Q: The target is a predicted nucleotidyltransferase from Alkalispirochaeta, possibly just one domain of it: MPAFKRSTRHVDIEPAIHYSARMLRARDSHRDSHNTQAMHQKIRDAVTAELATDQRILAIYLLGSAASGRLRADSDIDIAIMTQPGIHISELDRAQIAAALSYRLGRQVDLGMLSSRNLVYANEVLHTGIQLYSRDPGAAALYAANLLGLYLEFNEGRQEILNAYTI

The starting design is an 87-residue minibinder: MSSDELSERIRNIIEILEGARAYVQALDDGPDPSDELMRRYGMTEADIARSRRARRRNPGKRKRRYSEVIANLERQLAKLRRKLAAR

The predicted pose of the binder on its target:
């Protein structure tokens, strides 16, 4: 617990915001867009093949440079997992999932967890990410809305509603 | 941001909006959807009852919170749609 410094530094800077030089690269954007779509599909296929049978997982999101279309050959792939409410995936299991996906994709995969334990991260993922997979779209949408509501309570410094919606 | 990326983000926001609107409507018209969701995921009726009691301490605040979520998502959706239309 003491070393659990959640994600605050890692989500502060969107690569797309600092991608202001994109205008200088406009002539290559069409080819990059086609490569990005192929990479998105490859990531979606890998995620589905590896994780669609895992009942603990409700939905999976892509974020970061892969989602924004600026993925380069040496870029990591950032994936966020939404678990079923109340389900915890251990650090060992997360490492095993990341390793399996990294093997399939030939790139390092970084996993984050969408949960009420890191509401800043959840807000960023839900507003800026792309959903790759959902076991139950209605349940995922409801849980996403719940996390956004909890984020608003977090910003107001009020904690009472947090206990009511943590499942 | 490409048109494909804008379209994917718009789709994601619409799905979350539909979930939030359905939740608020259920609070007005029917059983608390949190109970059914928790039951679907295997929580016991005792656990569900404890959670329901905690949720009922301030039910108006919960409805206001989801209304704020909806308003924020509607503003973001309008912004993304303007970007898509300008392309």
């Amino acid at each position: 617990m003491p070393a659990f410094k959640r994600s605050t530094r890692h989500v502060d800077i969107e690569p797309a915001i600092h991608y202001s030089a994109r205008m200088l690269r406009a002539r290559d954007s069409h080819r990059d867009s086609h490569n990005t779509q192929a990479m998105h599909q490859k990531i979606r296929d890998a995620v589905t093949a590896e994780l669609a049978t895992d009942q603990r997982i409700l939905a999976i999101y892509l974020l970061g440079s892969a989602a924004s279309g600026r993925l380069r050959a040496d870029s990591d792939i950032d994936i966020a997992i939404m678990t079923q409410p109340g389900i915890h995936i251990s650090e060992l299991d997360r490492a095993q999932i990341a390793a399996a996906l990294s093997y399939r994709l030939g790139r390092q995969v970084d996993l984050g967890m969408l949960s009420s334990r890191n509401l800043v991260y959840a807000n960023e993922v839900l507003h800026t990410g792309i959903q790759l997979y959902s076991r139950d779209p209605g349940a995922a949408a409801l849980y996403a809305a719940n996390l956004l509501g909890l984020y608003l309570e977090f910003n107001e410094g009020r904690q009472e509603i947090l206990n009511a919606y943590t499942i | 941001m490409s048109s494909d990326e804008l379209s994917e983000r718009i789709r994601n926001i619409i799905e979350i909006l539909e979930g939030a609107r359905a939740y608020v409507q259920a609070l007005d018209d029917g059983p608390d959807p949190s109970d059914e969701l928790m039951r679907r995921y295997g929580m016991t009726e005792a656990d569900i009852a404890r959670s329901r009691r905690a949720r009922r301490r301030n039910p108006g605040k919960r409805k206001r919170r989801y209304s704020e979520v909806i308003a924020n998502l509607e503003r973001q959706l309008a912004k993304l749609r303007r970007k898509l239309a300008a392309r």

Where do they meet?

A: Mainly along the target's helix from Pro137 to Glu160, which offers small and hydrophobic side chains followed by glutamates, and around its Leu126 to Gln131. The binder's first and fourth helices supply most contacts. Every structure and outcome here is computed, with no affinity measured. Each round changes the best binder so far, called the parent.

Q: Round 1 is A20S+R62G+Y66F+E68P. Binder Tyr66 hydrogen-bonds to target Asn146 and Glu68 rests on target Leu152, while Ala20 and Arg62 contribute little contact. How does predicted affinity compare?

A: It is far lower, and no reliable pose emerges. Proline and glycine probably destabilize the fourth helix, and phenylalanine cannot make tyrosine's hydrogen bond.

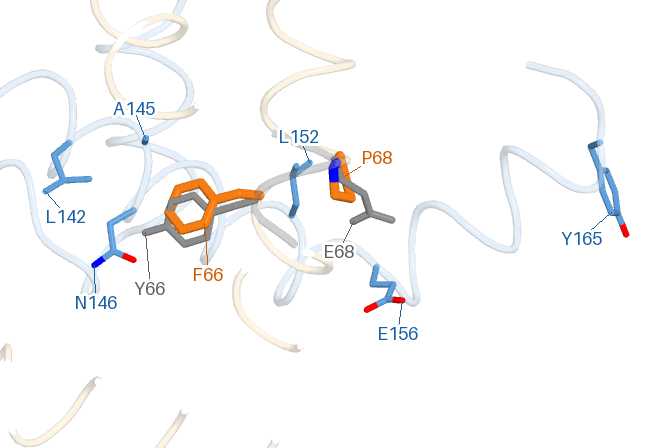
Y66F+E68P near target Asn146 and Leu152, with old side chains gray, new ones orange and target residues blue. These views use one predicted model apiece and draw its polar contacts as dashes; the text counts only contacts that most of the models share.

Q: Round 2 is D4R+E68W. Binder Asp4 hydrogen-bonds to target Gln37, and Glu68 lies near the like-charged target Glu156. Is binding predicted to strengthen or weaken?

A: To weaken. Both replacements keep their packing, but the binder shifts, losing the Gln37 bond and its Asn12's bond to target Leu126. Those losses may outweigh any relief from repulsion.

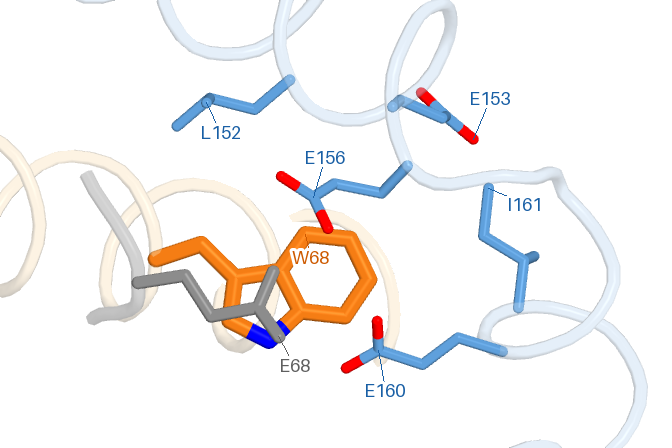
E68W near target Leu152 and Glu156.

Q: Round 3, Y66R+E68K, replaces the binder's contacts with target Ala145, Asn146 and Leu152. Which way does it push predicted binding?

A: Sharply downward, leaving the placement uncertain. Lysine might suit the nearby glutamates, but losing an aromatic ring against the target's helix may cost more.

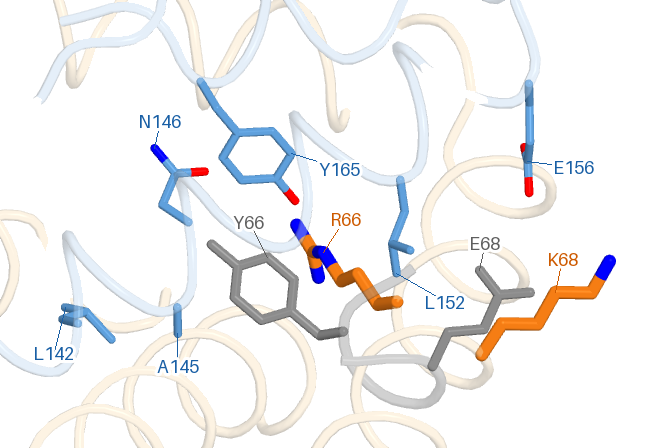
Y66R+E68K overlaid on the parent's pose, near target Asn146 and Glu156.

Q: Round 4 is R9S+R62E. Binder Arg9 hydrogen-bonds to target His127's backbone, and Arg62 has no lasting partner. Where does the variant stand?

A: Level with the parent in predicted binding, so it is not kept. Ser9 only brushes target Ile130, while a shift brings binder Tyr41 onto target Ala139 and Leu142, perhaps compensating.

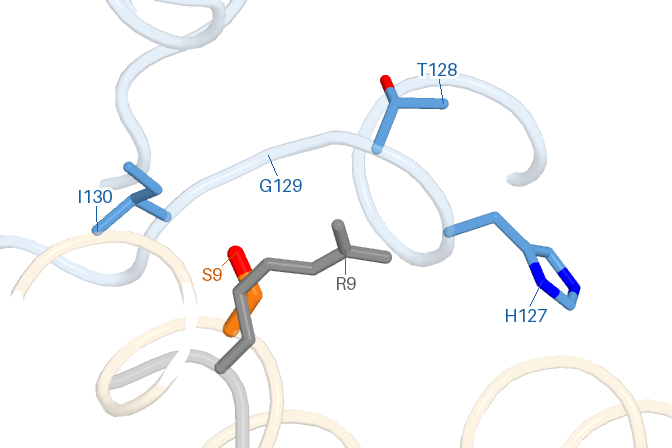
R9S beside target His127 and Ile130.

Q: Round 5 is R9Y+Y41A+R65A+E68Y. Besides binder Arg9 and Glu68, it replaces Tyr41, on target Gln84 and Pro85, and Arg65, on target Gly149 and Glu153. Which way does predicted binding move?

A: Far downward, without a dependable pose. The alanines probably strip packing from separate patches, though no single change can be blamed.

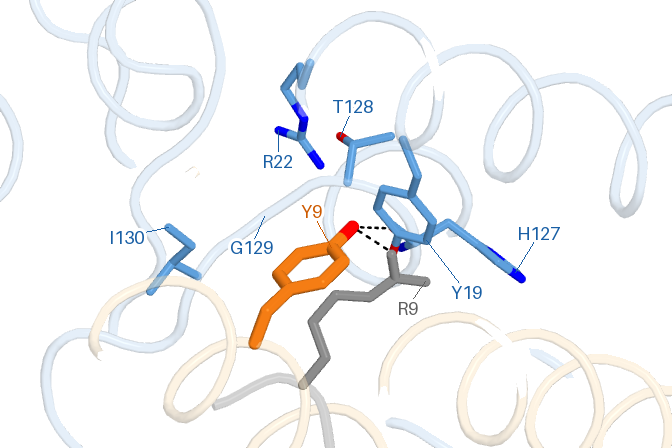
R9Y near target His127 and Thr128.

Q: Round 6 is Y41R+Q76S. Binder Tyr41 lies against target Pro85, and Gln76 hydrogen-bonds to target His127's side chain and backbone. Would this hurt the predicted grip?

A: Yes. The binder shifts, Arg41 settles on target Gly86, and Ser76 scarcely reaches His127. Serine seems too short to keep those bonds.

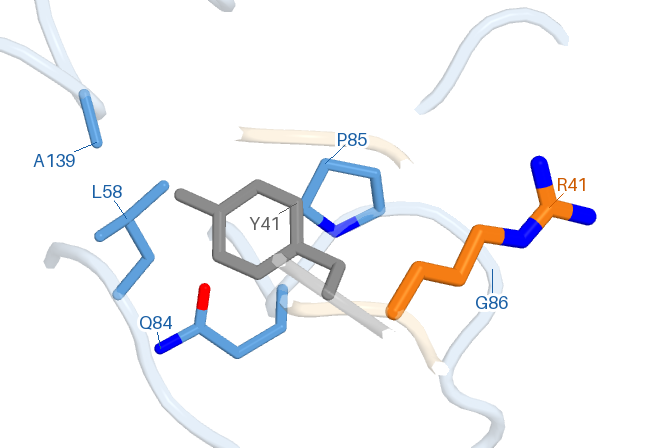
Y41R near target Pro85 and Gly86.

Q: Round 7 is R62I+R65P+V69I+K83A. Binder Arg65 covers target Gly149 and Val69 meets target Leu148; Arg62 and Lys83 lack stable contacts. How would affinity compare?

A: It is predicted to be much lower, with no convincing arrangement. Proline is the likeliest cause, since it breaks backbone hydrogen bonding within a helix.

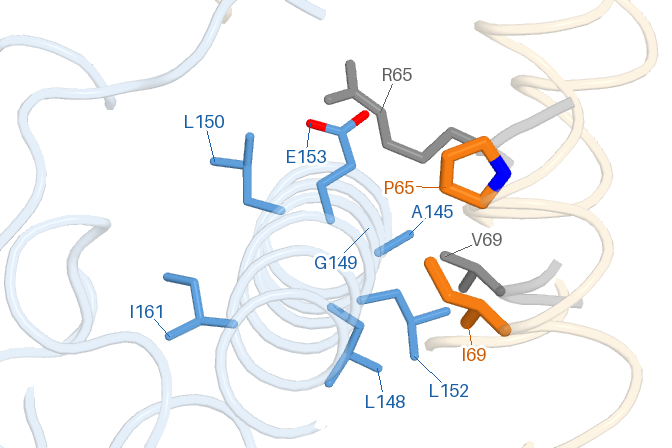
R65P+V69I near target Leu148 and Gly149.

Q: Round 8 is L37V+Y66W. Binder Leu37 touches target Ala139, and Tyr66 touches target Ala145 and Asn146. Stronger or weaker?

A: Much weaker in the prediction, and the pose is unresolved. Valine has less reach and tryptophan needs more room, but either explanation is tentative.

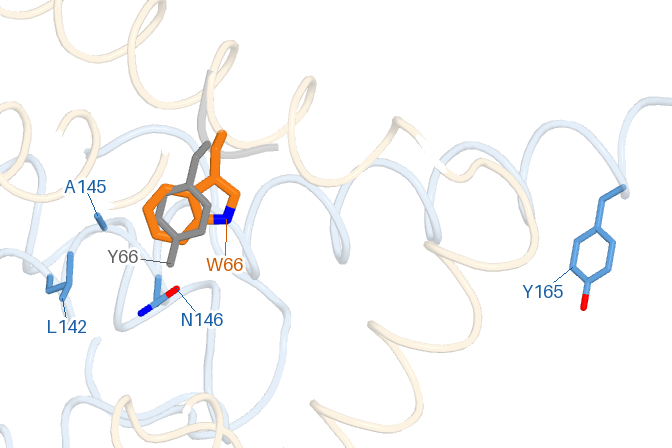
Y66W near target Ala145 and Asn146.

Q: Round 9 is R9T+N12Q+Y23H+R65K. Binder Arg9 and Asn12 bond to the target backbone at His127 and Leu126, while Tyr23 and Arg65 lie on target Leu142 and Glu153. Which way is binding pushed?

A: Predicted binding drops steeply, and no pose is trustworthy. Even modest changes may add up when hydrogen bonds depend on exact reach.

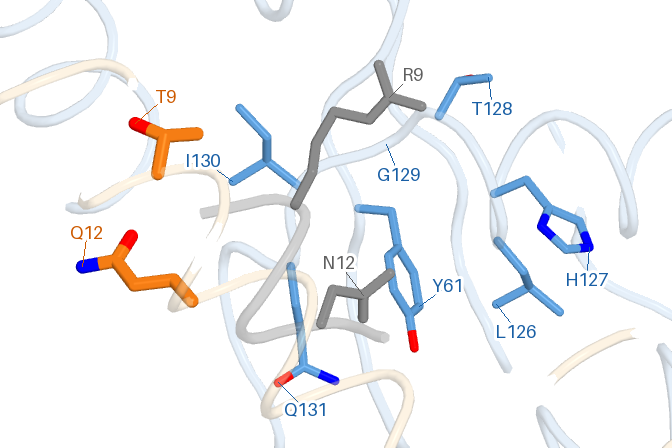
R9T+N12Q overlaid on the parent's pose, near target Leu126 and His127.

Q: Round 10 is S2T+E5D+R9K+G19A. Binder Ser2 has no regular partner, Glu5 touches target Ser68, Arg9 bonds to target His127, and Gly19 grazes target Ala141 and Leu142. Where does this stand?

A: Far ahead in predicted binding, and it becomes the parent. The binder shifts, and its Lys9 bonds to the backbone of target Leu126, His127 and Gly129, although its Asn12 lets go of Leu126. Binder Asp5 bonds to target His40, and Ala19 nestles against Ala141 and Leu142. Lysine's amine suits backbone carbonyls and alanine's methyl plausibly fills a gap, but the credit is shared.

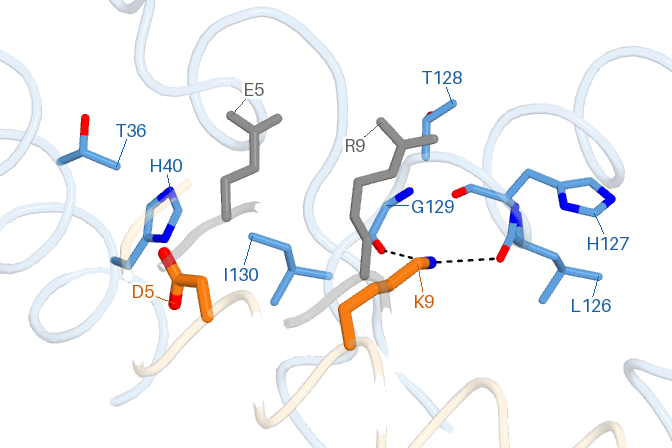
R9K+E5D near target His40, Leu126, His127 and Gly129.

Q: Round 11, K9R+Q76R, replaces binder Lys9 on that backbone and Gln76, bonded to target His127. Which way does binding move?

A: Downward, by the prediction. The arginines merely lean on target Thr128 and His127. Their broad tips apparently cannot reproduce the hydrogen bonds here.

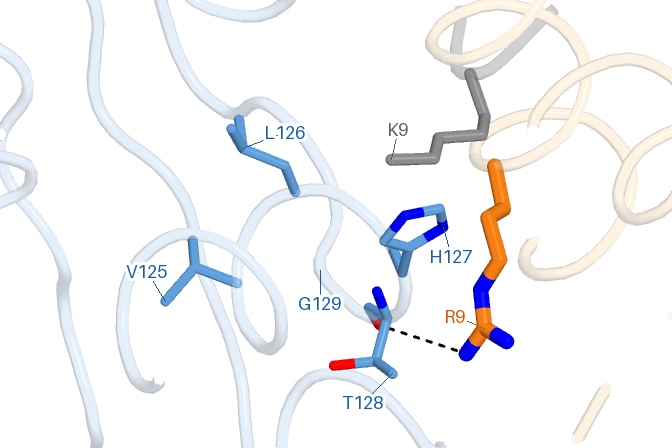
K9R near target Leu126 through Gly129.

Q: Round 12 is I16L+Y41R+M43L+E68D. Binder Ile16 sits on target Ala144 and Ala145, Tyr41 on target Pro85 and Ala139, and Glu68 on target Leu152; Met43 skims Pro85. Would the grip suffer?

A: Badly, as modelled, with no credible pose. Reshaping several packing residues together probably spoils the fit.

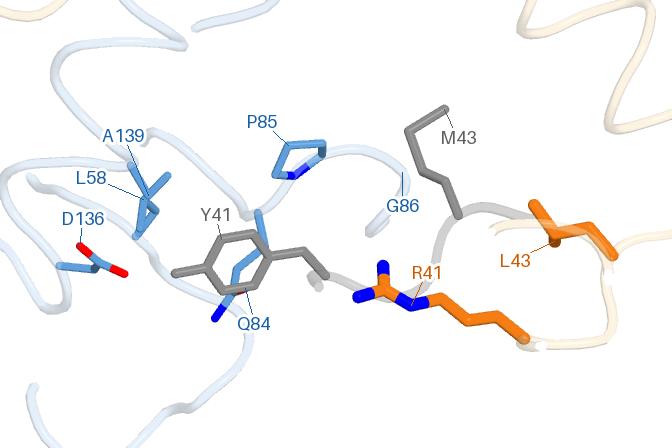
Y41R+M43L overlaid on the parent's pose, near target Pro85 and Ala139.

Q: Round 13 is E8L+R65H. Binder Glu8 and Arg65 form salt bridges with target Arg44 and Glu156, respectively. How does predicted affinity compare?

A: It is roughly unchanged, and the parent stays. Leu8 hardly meets Arg44, but His65 hydrogen-bonds to Glu156, and binder Arg62 takes over from Lys61 in pairing with target Glu153. The new contacts may offset the lost ones.

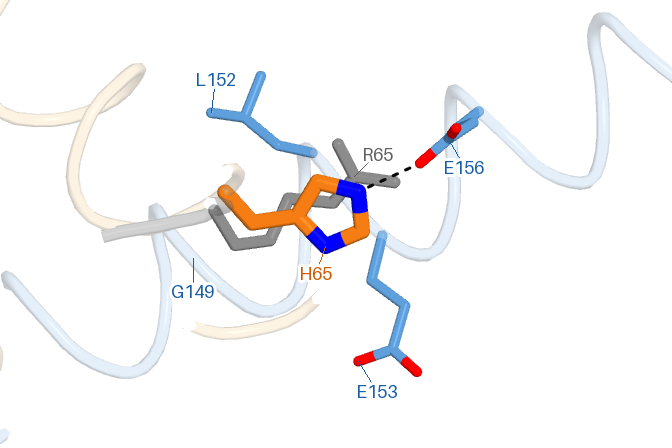
R65H near target Leu152, Glu153 and Glu156.

Q: Round 14 is R62H+Q76D. Binder Arg62 just brushes target Asn146, and Gln76 bonds to target His127. Is binding predicted to strengthen or weaken?

A: To strengthen, making this the parent. Asp76 keeps a bond to His127's side chain, and His62 finds no firm partner. Binder Met43 and Thr44 gain packing on target Asn146 and Pro85. A short carboxylate may suit the histidine, though other bonds disappear and the contacts explain the gain only partly.

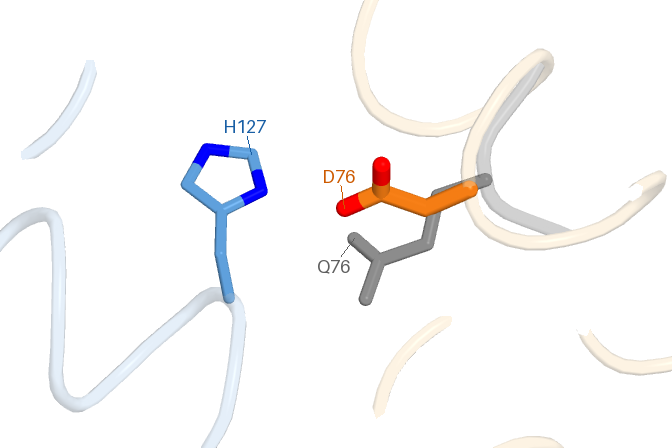
Q76D beside target His127.

Q: Round 15 is R65K+Y66W. Binder Arg65 pairs with target Glu156 and covers target Leu152, while Tyr66 bonds to target Asn146. Which way is predicted binding pushed?

A: Downward. Lys65 switches to target Glu153 and leaves Leu152. Trp66 lies on target Leu142, Ala145 and Asn146 without the bond. Binder Met1 and Asn12 also lose contacts, suggesting that the bulkier ring may disturb the wider fit.

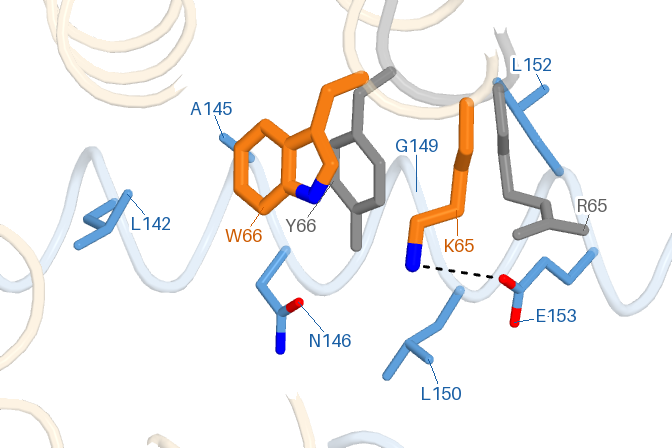
R65K+Y66W near target Asn146 and Glu153.

Q: Round 16 is K9R+A19G+R56E+D76E. Binder Lys9 bonds to target Leu126 and Gly129, Ala19 meets target Ala141 and Leu142, Asp76 bonds to target His127, and Arg56 has no consistent contact. Where does it stand?

A: Behind the parent in predicted binding. Arg9 bonds to His127's backbone instead, Gly19 loses close packing, and Glu76 loses its bond. Since glutamate keeps the charge, length may matter at that position.

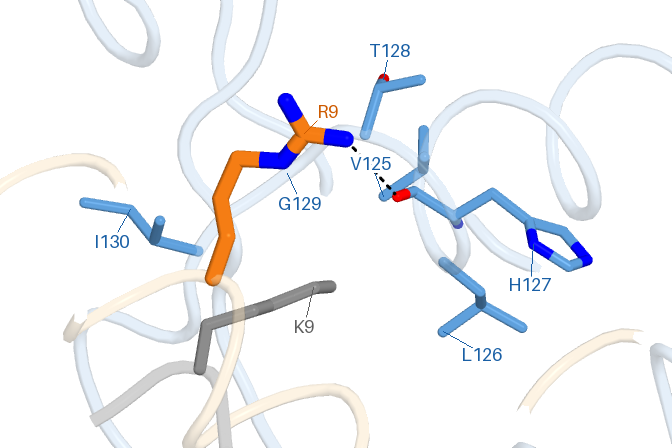
K9R near target Leu126, His127 and Gly129.

Q: Round 17 is T44R+Y66S+L73M+D76Y. In order, these binder residues contact target Pro85, Asn146, Leu148 and His127. Which way does predicted binding move?

A: Far downward, with the placement in doubt. Serine probably leaves a gap, while tyrosine may crowd His127.

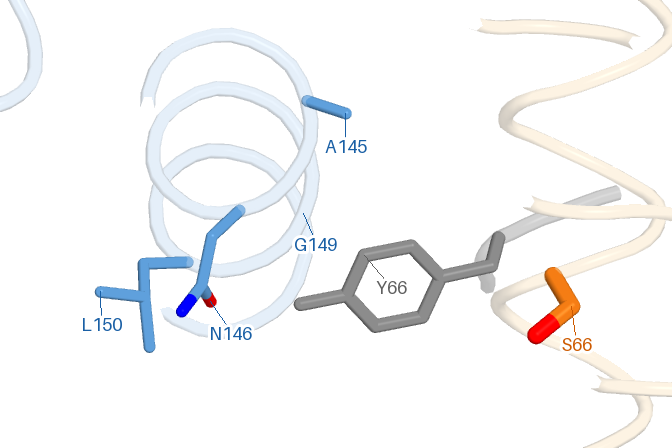
Y66S overlaid on the parent's pose, near target Asn146 and Gly149.

Q: Round 18 is P33A+Y41H. Binder Pro33 makes no sustained contact, and Tyr41 now rests on target Gly138, Ala139 and Leu142. Would this hurt the grip?

A: No, it is predicted to improve it, and both changes are kept. His41 covers the same patch, Ala33 stays off the target, and binder Tyr66 loses its bond to target Asn146. The contacts do not explain the gain, though a smaller ring or a more helix-friendly alanine might help.

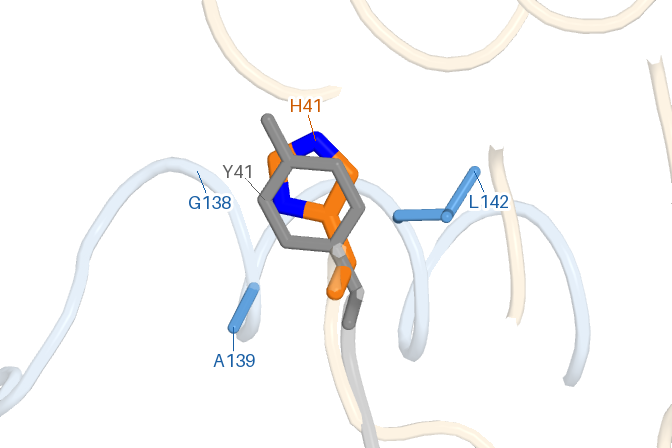
Y41H against target Gly138, Ala139 and Leu142.

Q: Which design is best overall?

A: The one from round 18, carrying S2T+E5D+R9K+G19A+P33A+Y41H+R62H+Q76D. It has a confidently modelled interface and far better predicted binding than the start: MTSDDLSEKIRNIIEILEAARAYVQALDDGPDASDELMRRHGMTEADIARSRRARRRNPGKHKRRYSEVIANLERDLAKLRRKLAAR

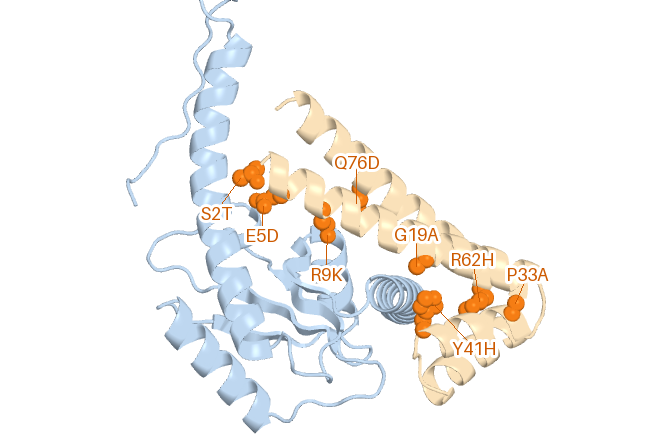
The final complex, target pale blue and binder pale orange, with side chains that differ from the start as orange spheres.

Q: What does this target want from a binder?

A: The predictions favor well-sized polar groups around a snugly packed helix. Binder Lys9 engages the backbone of target Leu126 and Gly129, and short acids at binder positions 4, 5 and 76 bond to target Gln37, His40 and His127.

Along the target's helix, they favor binder Ile16 and Ala19 over Ala141 to Ala145, a compact ring at 41 against Ala139 and Leu142, Tyr66 over Gly149, and Val69 and Leu73 on Leu148. Binder Lys61 and Arg65 supply positive charge for target Glu156, though histidine at 65 appears tolerable.

They disfavor proline in the fourth helix, arginine at 41, going back to arginine at 9, long side chains at 76, and every tested replacement of binder Tyr66 or Glu68. Because changes always come in groups, each preference remains an inference.